# Fitting a minibinder to an arginine-rich surface

An arginine-rich surface poses a particular chemical problem. Its long, flexible, positively charged side chains are well solvated, so a binder must replace the water it displaces with suitable partners. The target here, an anaerobic benzoate catabolism transcriptional regulator from Coriobacteriia (possibly a single domain of it), presented such a surface to a helical minibinder of 94 residues.

Target sequence: MKSDEYRKAIGAKVRIARRARGISVERFALMVGIDRNYLRDIEYGRANPTVDVMAKISDGLETPVWELMNPTKDSRS

Starting binder sequence: SLEETARRLIEVAERVAEGPPTRSEGDEAVDLAENILEYLKRNGIKPVELIRALKEFLEALDALVQDPSDPAVQRRFRRAARRAARAAKRYLAQ

All structures were predictions, and every effect on binding was inferred from how the modelled interface scored, without experimental measurement.

The starting binder engaged the target through its second and third helices, facing helical residues such as R15, R18, R19, R36, R40 and Y44 and the loop from G22 to S24. Each round was compared with the working design, the best sequence up to that point.

## Round 1: Positions 34 and 38

Mutating E to F at position 34 and E to D at position 38, both in helix 2, made the modelled interface deteriorate sharply. Binder E34 had formed salt bridges with target R18 and R19, rested against S24 and hydrogen-bonded to the backbone of V25. Binder E38 had engaged target S24 and R27. The variant could not be placed reliably and was discarded. Phenylalanine cannot replace a carboxylate's charge pairing, but the effects of the two mutations could not be separated.

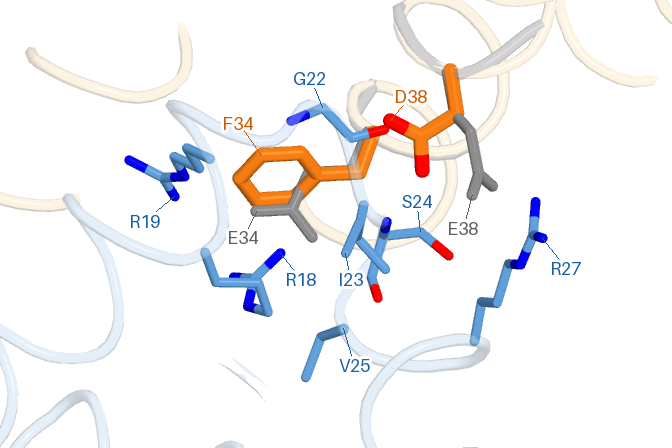
E to F at position 34 and E to D at position 38, overlaid on the earlier pose near target R18, R19, S24 and R27, with old side chains gray, new ones orange and target residues blue. Only one of the repeated predictions is pictured each time, with dashes for its possible hydrogen bonds; the text follows the consensus of the predictions, so the two can differ.

## Round 2: Position 83

Changing R to E at position 83 left predicted binding essentially unchanged, and the mutation was not kept. Neither side chain at this helix 4 position made lasting contact with the target. Binder D27 lost its salt bridge to target R40, with no evident cost. Extra negative charge away from the interface apparently offered little.

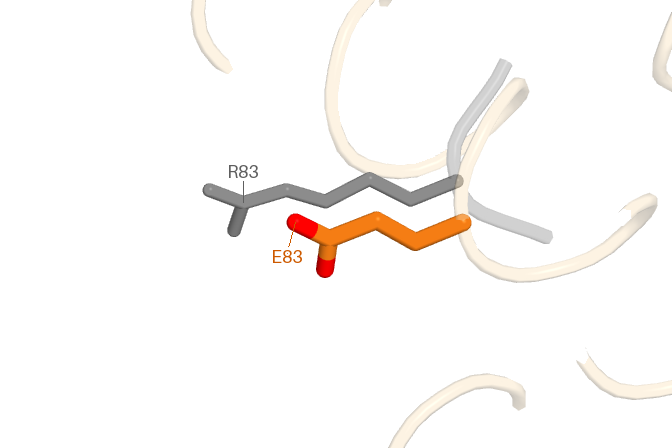
R to E at position 83, with no target residue near enough to be shown.

## Round 3: Positions 34 and 35

With E to N at position 34 and N to L at position 35, the binder was far less likely to bind, by the model. No dependable pose emerged, and both mutations were dropped. Asparagine is polar but shorter than glutamate and uncharged, so it could not reproduce the salt bridges to target R18 and R19. Binder N35 had only grazed target S24 and E26. Position 34 was therefore the likelier cause, although leucine might have contributed.

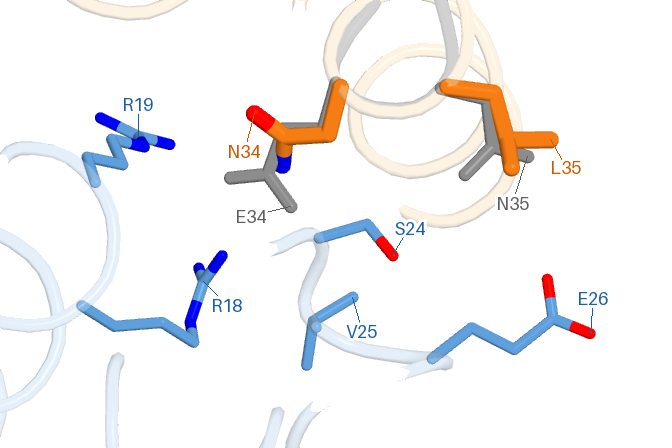
E to N at position 34 and N to L at position 35, overlaid on the earlier pose beside target R18, R19, S24 and E26.

## Round 4: Position 23

The mutation R to Q at position 23 performed about as well in silico as the working design, which was retained. In helix 2, binder R23 had paired with target D41 while lying against the like-charged target R46. Glutamine kept the packing on R46 but lost both the attraction and the repulsion, which may have cancelled. Binder D31 also lost its salt bridge to target R36.

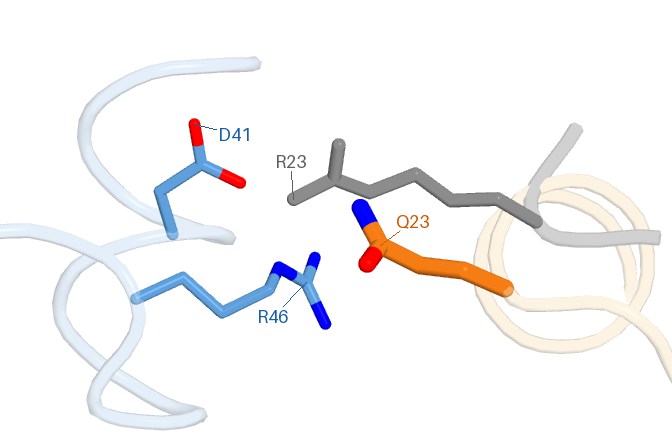
R to Q at position 23, with target D41 and R46.

## Round 5: Position 23

After R to F at position 23, the binder was predicted to bind more weakly, and the mutation was rejected. The variant had no trustworthy pose. Losing the salt bridge to target D41 was an insufficient explanation, since glutamine had lost it too. A rigid, nonpolar ring probably fitted poorly beside the charged target residues D41 and R46.

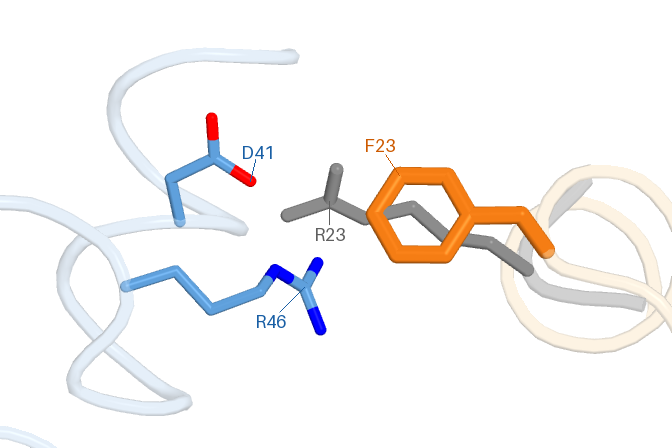
R to F at position 23, overlaid on the earlier pose next to target D41 and R46.

## Round 6: Position 62

Replacing D with G at position 62 made the modelled interaction much weaker, so aspartate stayed. From helix 3, binder D62 had formed salt bridges with target R15 and R19, hydrogen-bonded to Y44, and packed against R15 and Y44. With glycine, the model found no convincing arrangement. Removing the side chain presumably dismantled this network, and glycine's flexibility may also have loosened the helix.

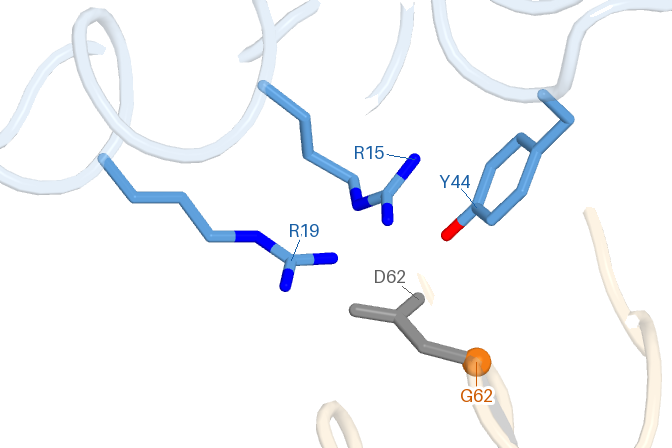
D to G at position 62, overlaid on the earlier pose among target R15, R19 and Y44.

## Round 7: Position 66

On mutation of Q to M at position 66, the modelled interface improved. Binder Q66, in helix 3, had only brushed target K8, whereas methionine packed against it. Lysine carries its charge at the end of a hydrocarbon chain, which plausibly offered a surface for the flexible, nonpolar methionine. M66 entered the working design.

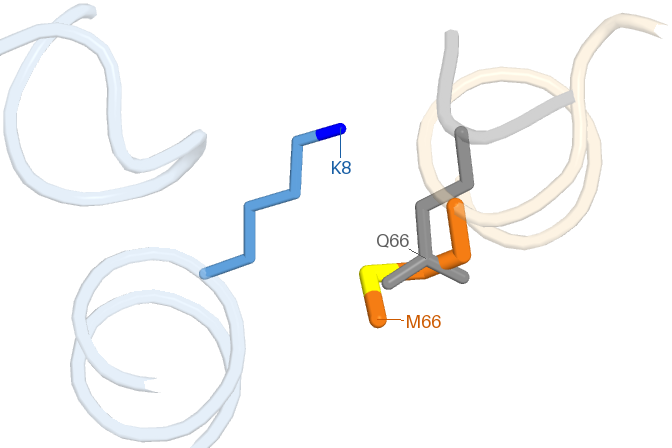
Q to M at position 66, with target K8.

## Round 8: Position 41

Exchanging K for N at position 41 made little difference to predicted binding, and lysine was retained. Binder K41, in helix 2, had hydrogen-bonded to the backbone of target R21, while the shorter asparagine just skimmed G22. Binder E38 also lost its bond to the backbone of target S24. These bonds seemed to contribute little, perhaps because water could replace them.

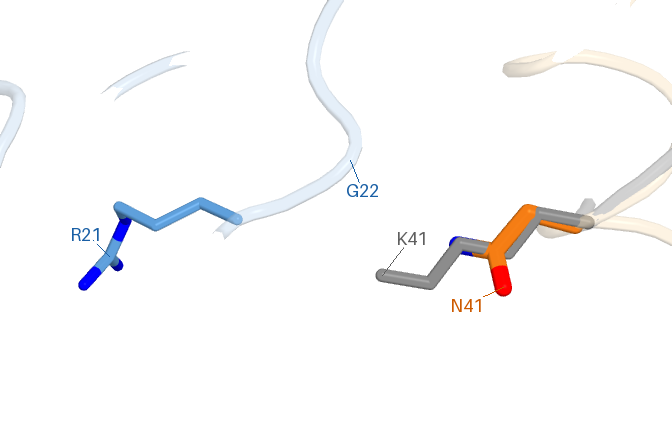
K to N at position 41, with target R21 and G22.

## Round 9: Position 38

The variant with E to W at position 38 roughly matched the working design in silico and was not adopted. Glutamate had hydrogen-bonded to the side chain and backbone of target S24 and formed a salt bridge with R27. Tryptophan instead bonded to the backbone of target G22 and lay against G22 and R27.

Nearby, binder V30 gained packing on target R40, binder E34 lost its contacts with target S24 and V25, and binder K41 lost its bond to target R21. The new packing may have offset the polar losses.

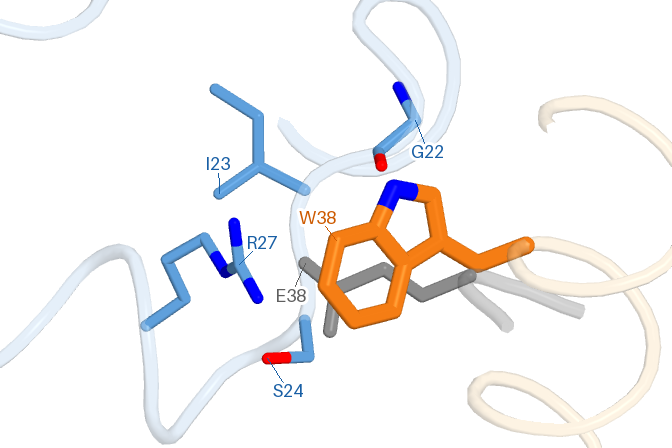
E to W at position 38, with target G22, I23, S24 and R27.

## Round 10: Position 34

Mutating E to K at position 34 caused the binder to underperform severely in silico. It could not be positioned with confidence, and glutamate was kept. Lysine put a positive charge where a carboxylate had paired with target R18 and R19, probably turning attraction into repulsion. This single mutation showed that changing position 34 alone could undo the modelled interface.

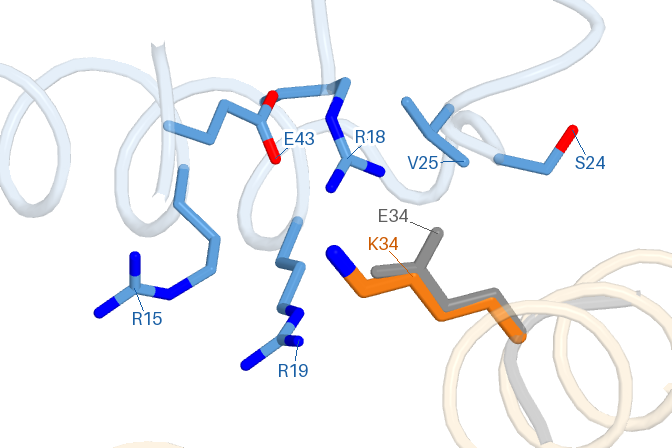
E to K at position 34, overlaid on the earlier pose near target R18, R19, S24 and V25.

## Round 11: Positions 27 and 34

Combining D to Q at position 27 with E to Y at position 34 gave a binder predicted to bind far more weakly. Binder D27, in helix 2, had formed salt bridges with target R40 and R46, and binder E34 with target R18 and R19. Both replacements were neutral, and no reliable complex was obtained. Lost charge pairing was a reasonable explanation, though neither mutation could be singled out. Both were discarded.

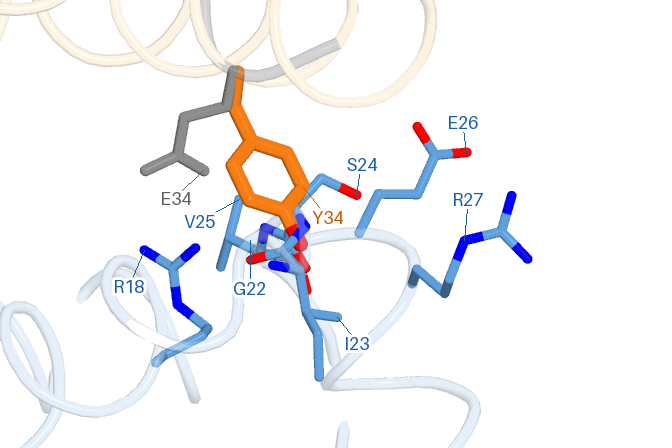
E to Y at position 34, overlaid on the earlier pose near target R18, S24, V25 and R27.

## Round 12: Positions 38 and 67

With E to D at position 38 and D to E at position 67, the modelled interaction got stronger, and both mutations joined the working design. Aspartate preserved glutamate's hydrogen bonds to target S24, its salt bridge to R27 and its packing on both. Binder N35 gained a hydrogen bond to target S24, and binder R42 packed on target R27. Position 67, in a loop, had no persistent target contact before or after.

The shorter acid may have let neighbouring residues settle closer, but the gain belonged to the pair. Its presence here also pointed to F34 as the likelier problem in round 1.

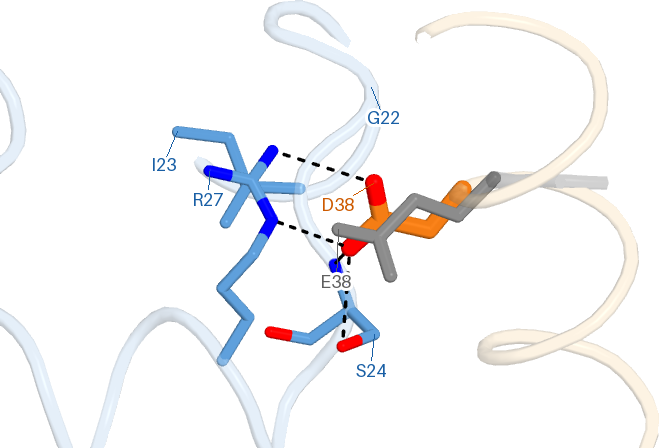
E to D at position 38, with target G22, I23, S24 and R27.

## Round 13: Position 38

The modelled interface deteriorated on mutation of D to S at position 38, so aspartate remained. Serine hydrogen-bonded to the backbone of target G22 but gave up the contacts with S24 and R27. Binder K41 lost its bond to target R21 and binder R42 its packing on target R27, although binder M66 gained contact with target Y44. Tryptophan had been tolerated without a charge, so serine's shortcoming was probably that it offered R27 neither charge nor packing.

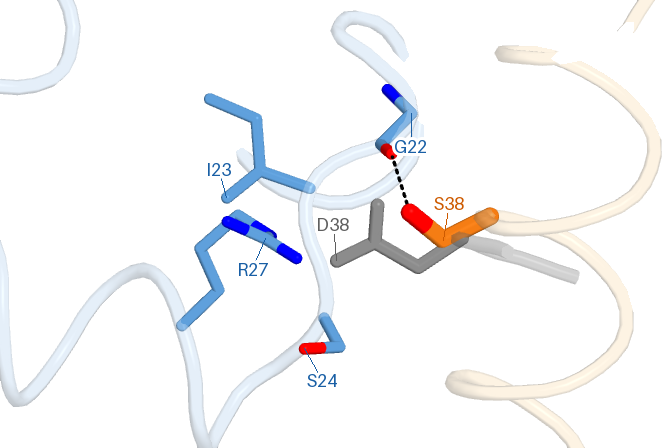
D to S at position 38, with target G22, I23, S24 and R27.

## Round 14: Positions 31 and 34

Introducing D to K at position 31 and E to I at position 34 left the binder much less likely to bind, by the model. The pose became uncertain, and neither mutation was kept. Binder D31, in helix 2, had paired with target R36 and R40, which would be expected to repel lysine. Isoleucine removed the acid facing target R18 and R19. Because position 34 was already known to be sensitive, the importance of D31 remained unresolved.

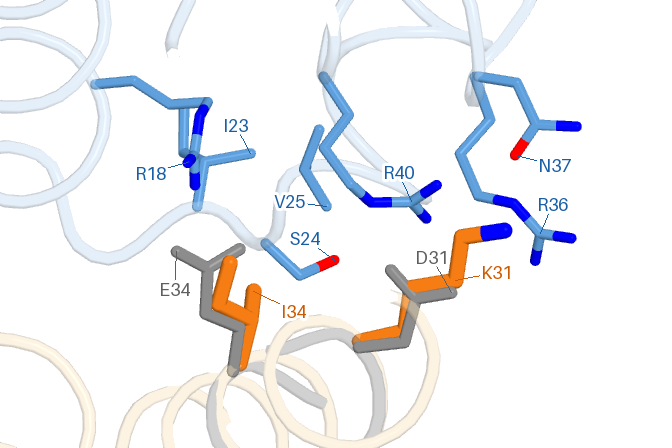
D to K at position 31 and E to I at position 34, overlaid on the earlier pose near target R18, S24, R36 and R40.

## Round 15: Position 27

Changing D to S at position 27 greatly weakened the modelled interaction, and the mutation was rejected. Aspartate had packed on target R40 and formed salt bridges with R40 and R46, whereas the serine variant had no credible pose. Losing only the R40 bridge had been tolerated in round 2, which suggested that removing the charge altogether was the costly step.

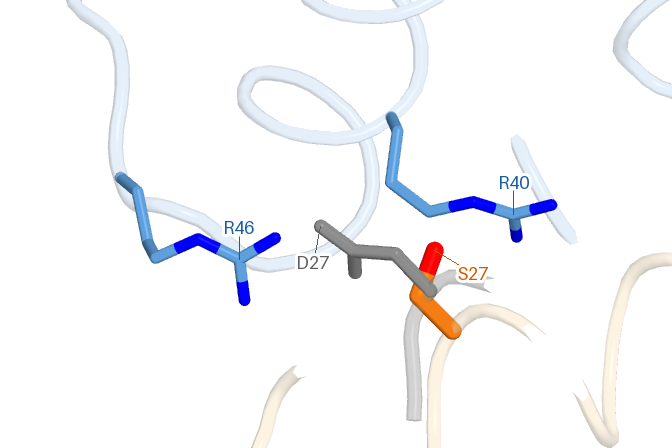
D to S at position 27, with target R40 and R46.

## Round 16: Position 58

After L to G at position 58, predicted binding stayed about level, and the working design kept leucine. Binder L58, in helix 3, had packed against target R19, which glycine scarcely reached. That packing apparently mattered little. The contrast with glycine at position 62 suggested that the loss there came mainly from the missing aspartate contacts.

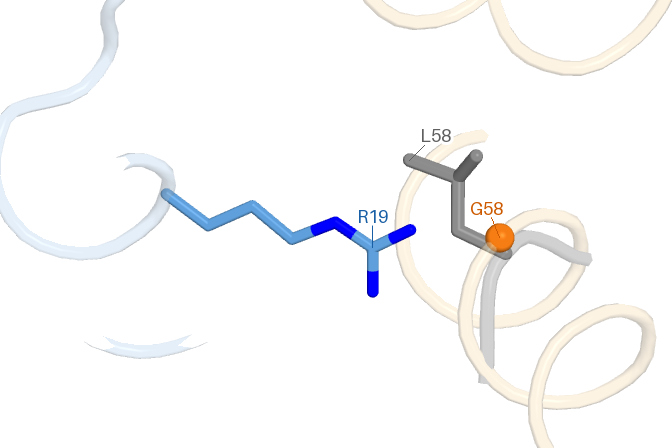
L to G at position 58, with target R19.

## Round 17: Position 30

With V to Q at position 30, the binder was predicted to bind much more tightly, and Q30 was carried forward. In helix 2, valine had made only marginal contact with target R19 and Y44. The longer glutamine hydrogen-bonded to target R40, its amide providing a neutral acceptor suited to arginine.

Binder D62 and M66 gained packing on target Y44, and binder K41 exchanged its hydrogen bond to target R21 for packing. Binder D27 lost its salt bridge to target R46, and binder R42 its packing on target R27. The large gain may therefore have reflected a broader reseating as well as the new bond.

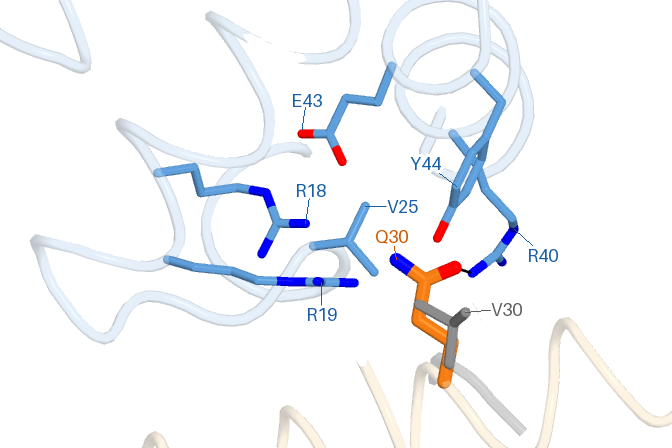
V to Q at position 30, with target R19, R40 and Y44 among the surrounding residues.

## The final design

The round 17 variant was the best overall. It carried Q30, D38, M66 and E67, had a confidently predicted interface, and far outperformed the starting binder in silico.

Final binder sequence: SLEETARRLIEVAERVAEGPPTRSEGDEAQDLAENILDYLKRNGIKPVELIRALKEFLEALDALVMEPSDPAVQRRFRRAARRAARAAKRYLAQ

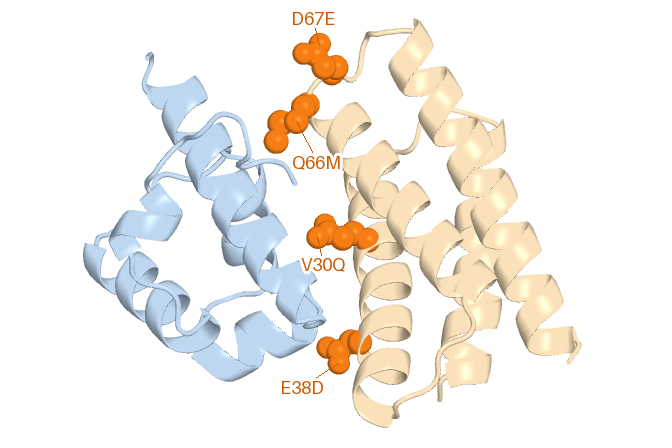
The final complex, with the target pale blue, the binder pale orange and the side chains that differ from the start shown as orange spheres.

## What the target asks of a binder

The predictions favored acids placed directly against the target's arginines: binder E34 against R18 and R19, binder D62 against R15 and R19, and binder D27 against R40. Every variant that removed one of these acids fared much worse. Binder D31 also paired with target R36 and R40 but was never tested alone.

Around these anchors, the model favored glutamine at binder position 30 to hydrogen-bond with target R40, and methionine at position 66 to pack on target K8 and Y44. Position 38 appeared to need a side chain that engaged target R27, with aspartate, introduced alongside E67, doing best. Positions 41 and 58 tolerated the smaller residues tried, and position 23 accepted glutamine.

The predictions argued against neutralizing or reversing the anchoring acids, placing phenylalanine at position 23, or shrinking position 38 to serine. Added negative charge at the remote position 83 brought no predicted benefit, suggesting that an acid helped where it could reach a partner.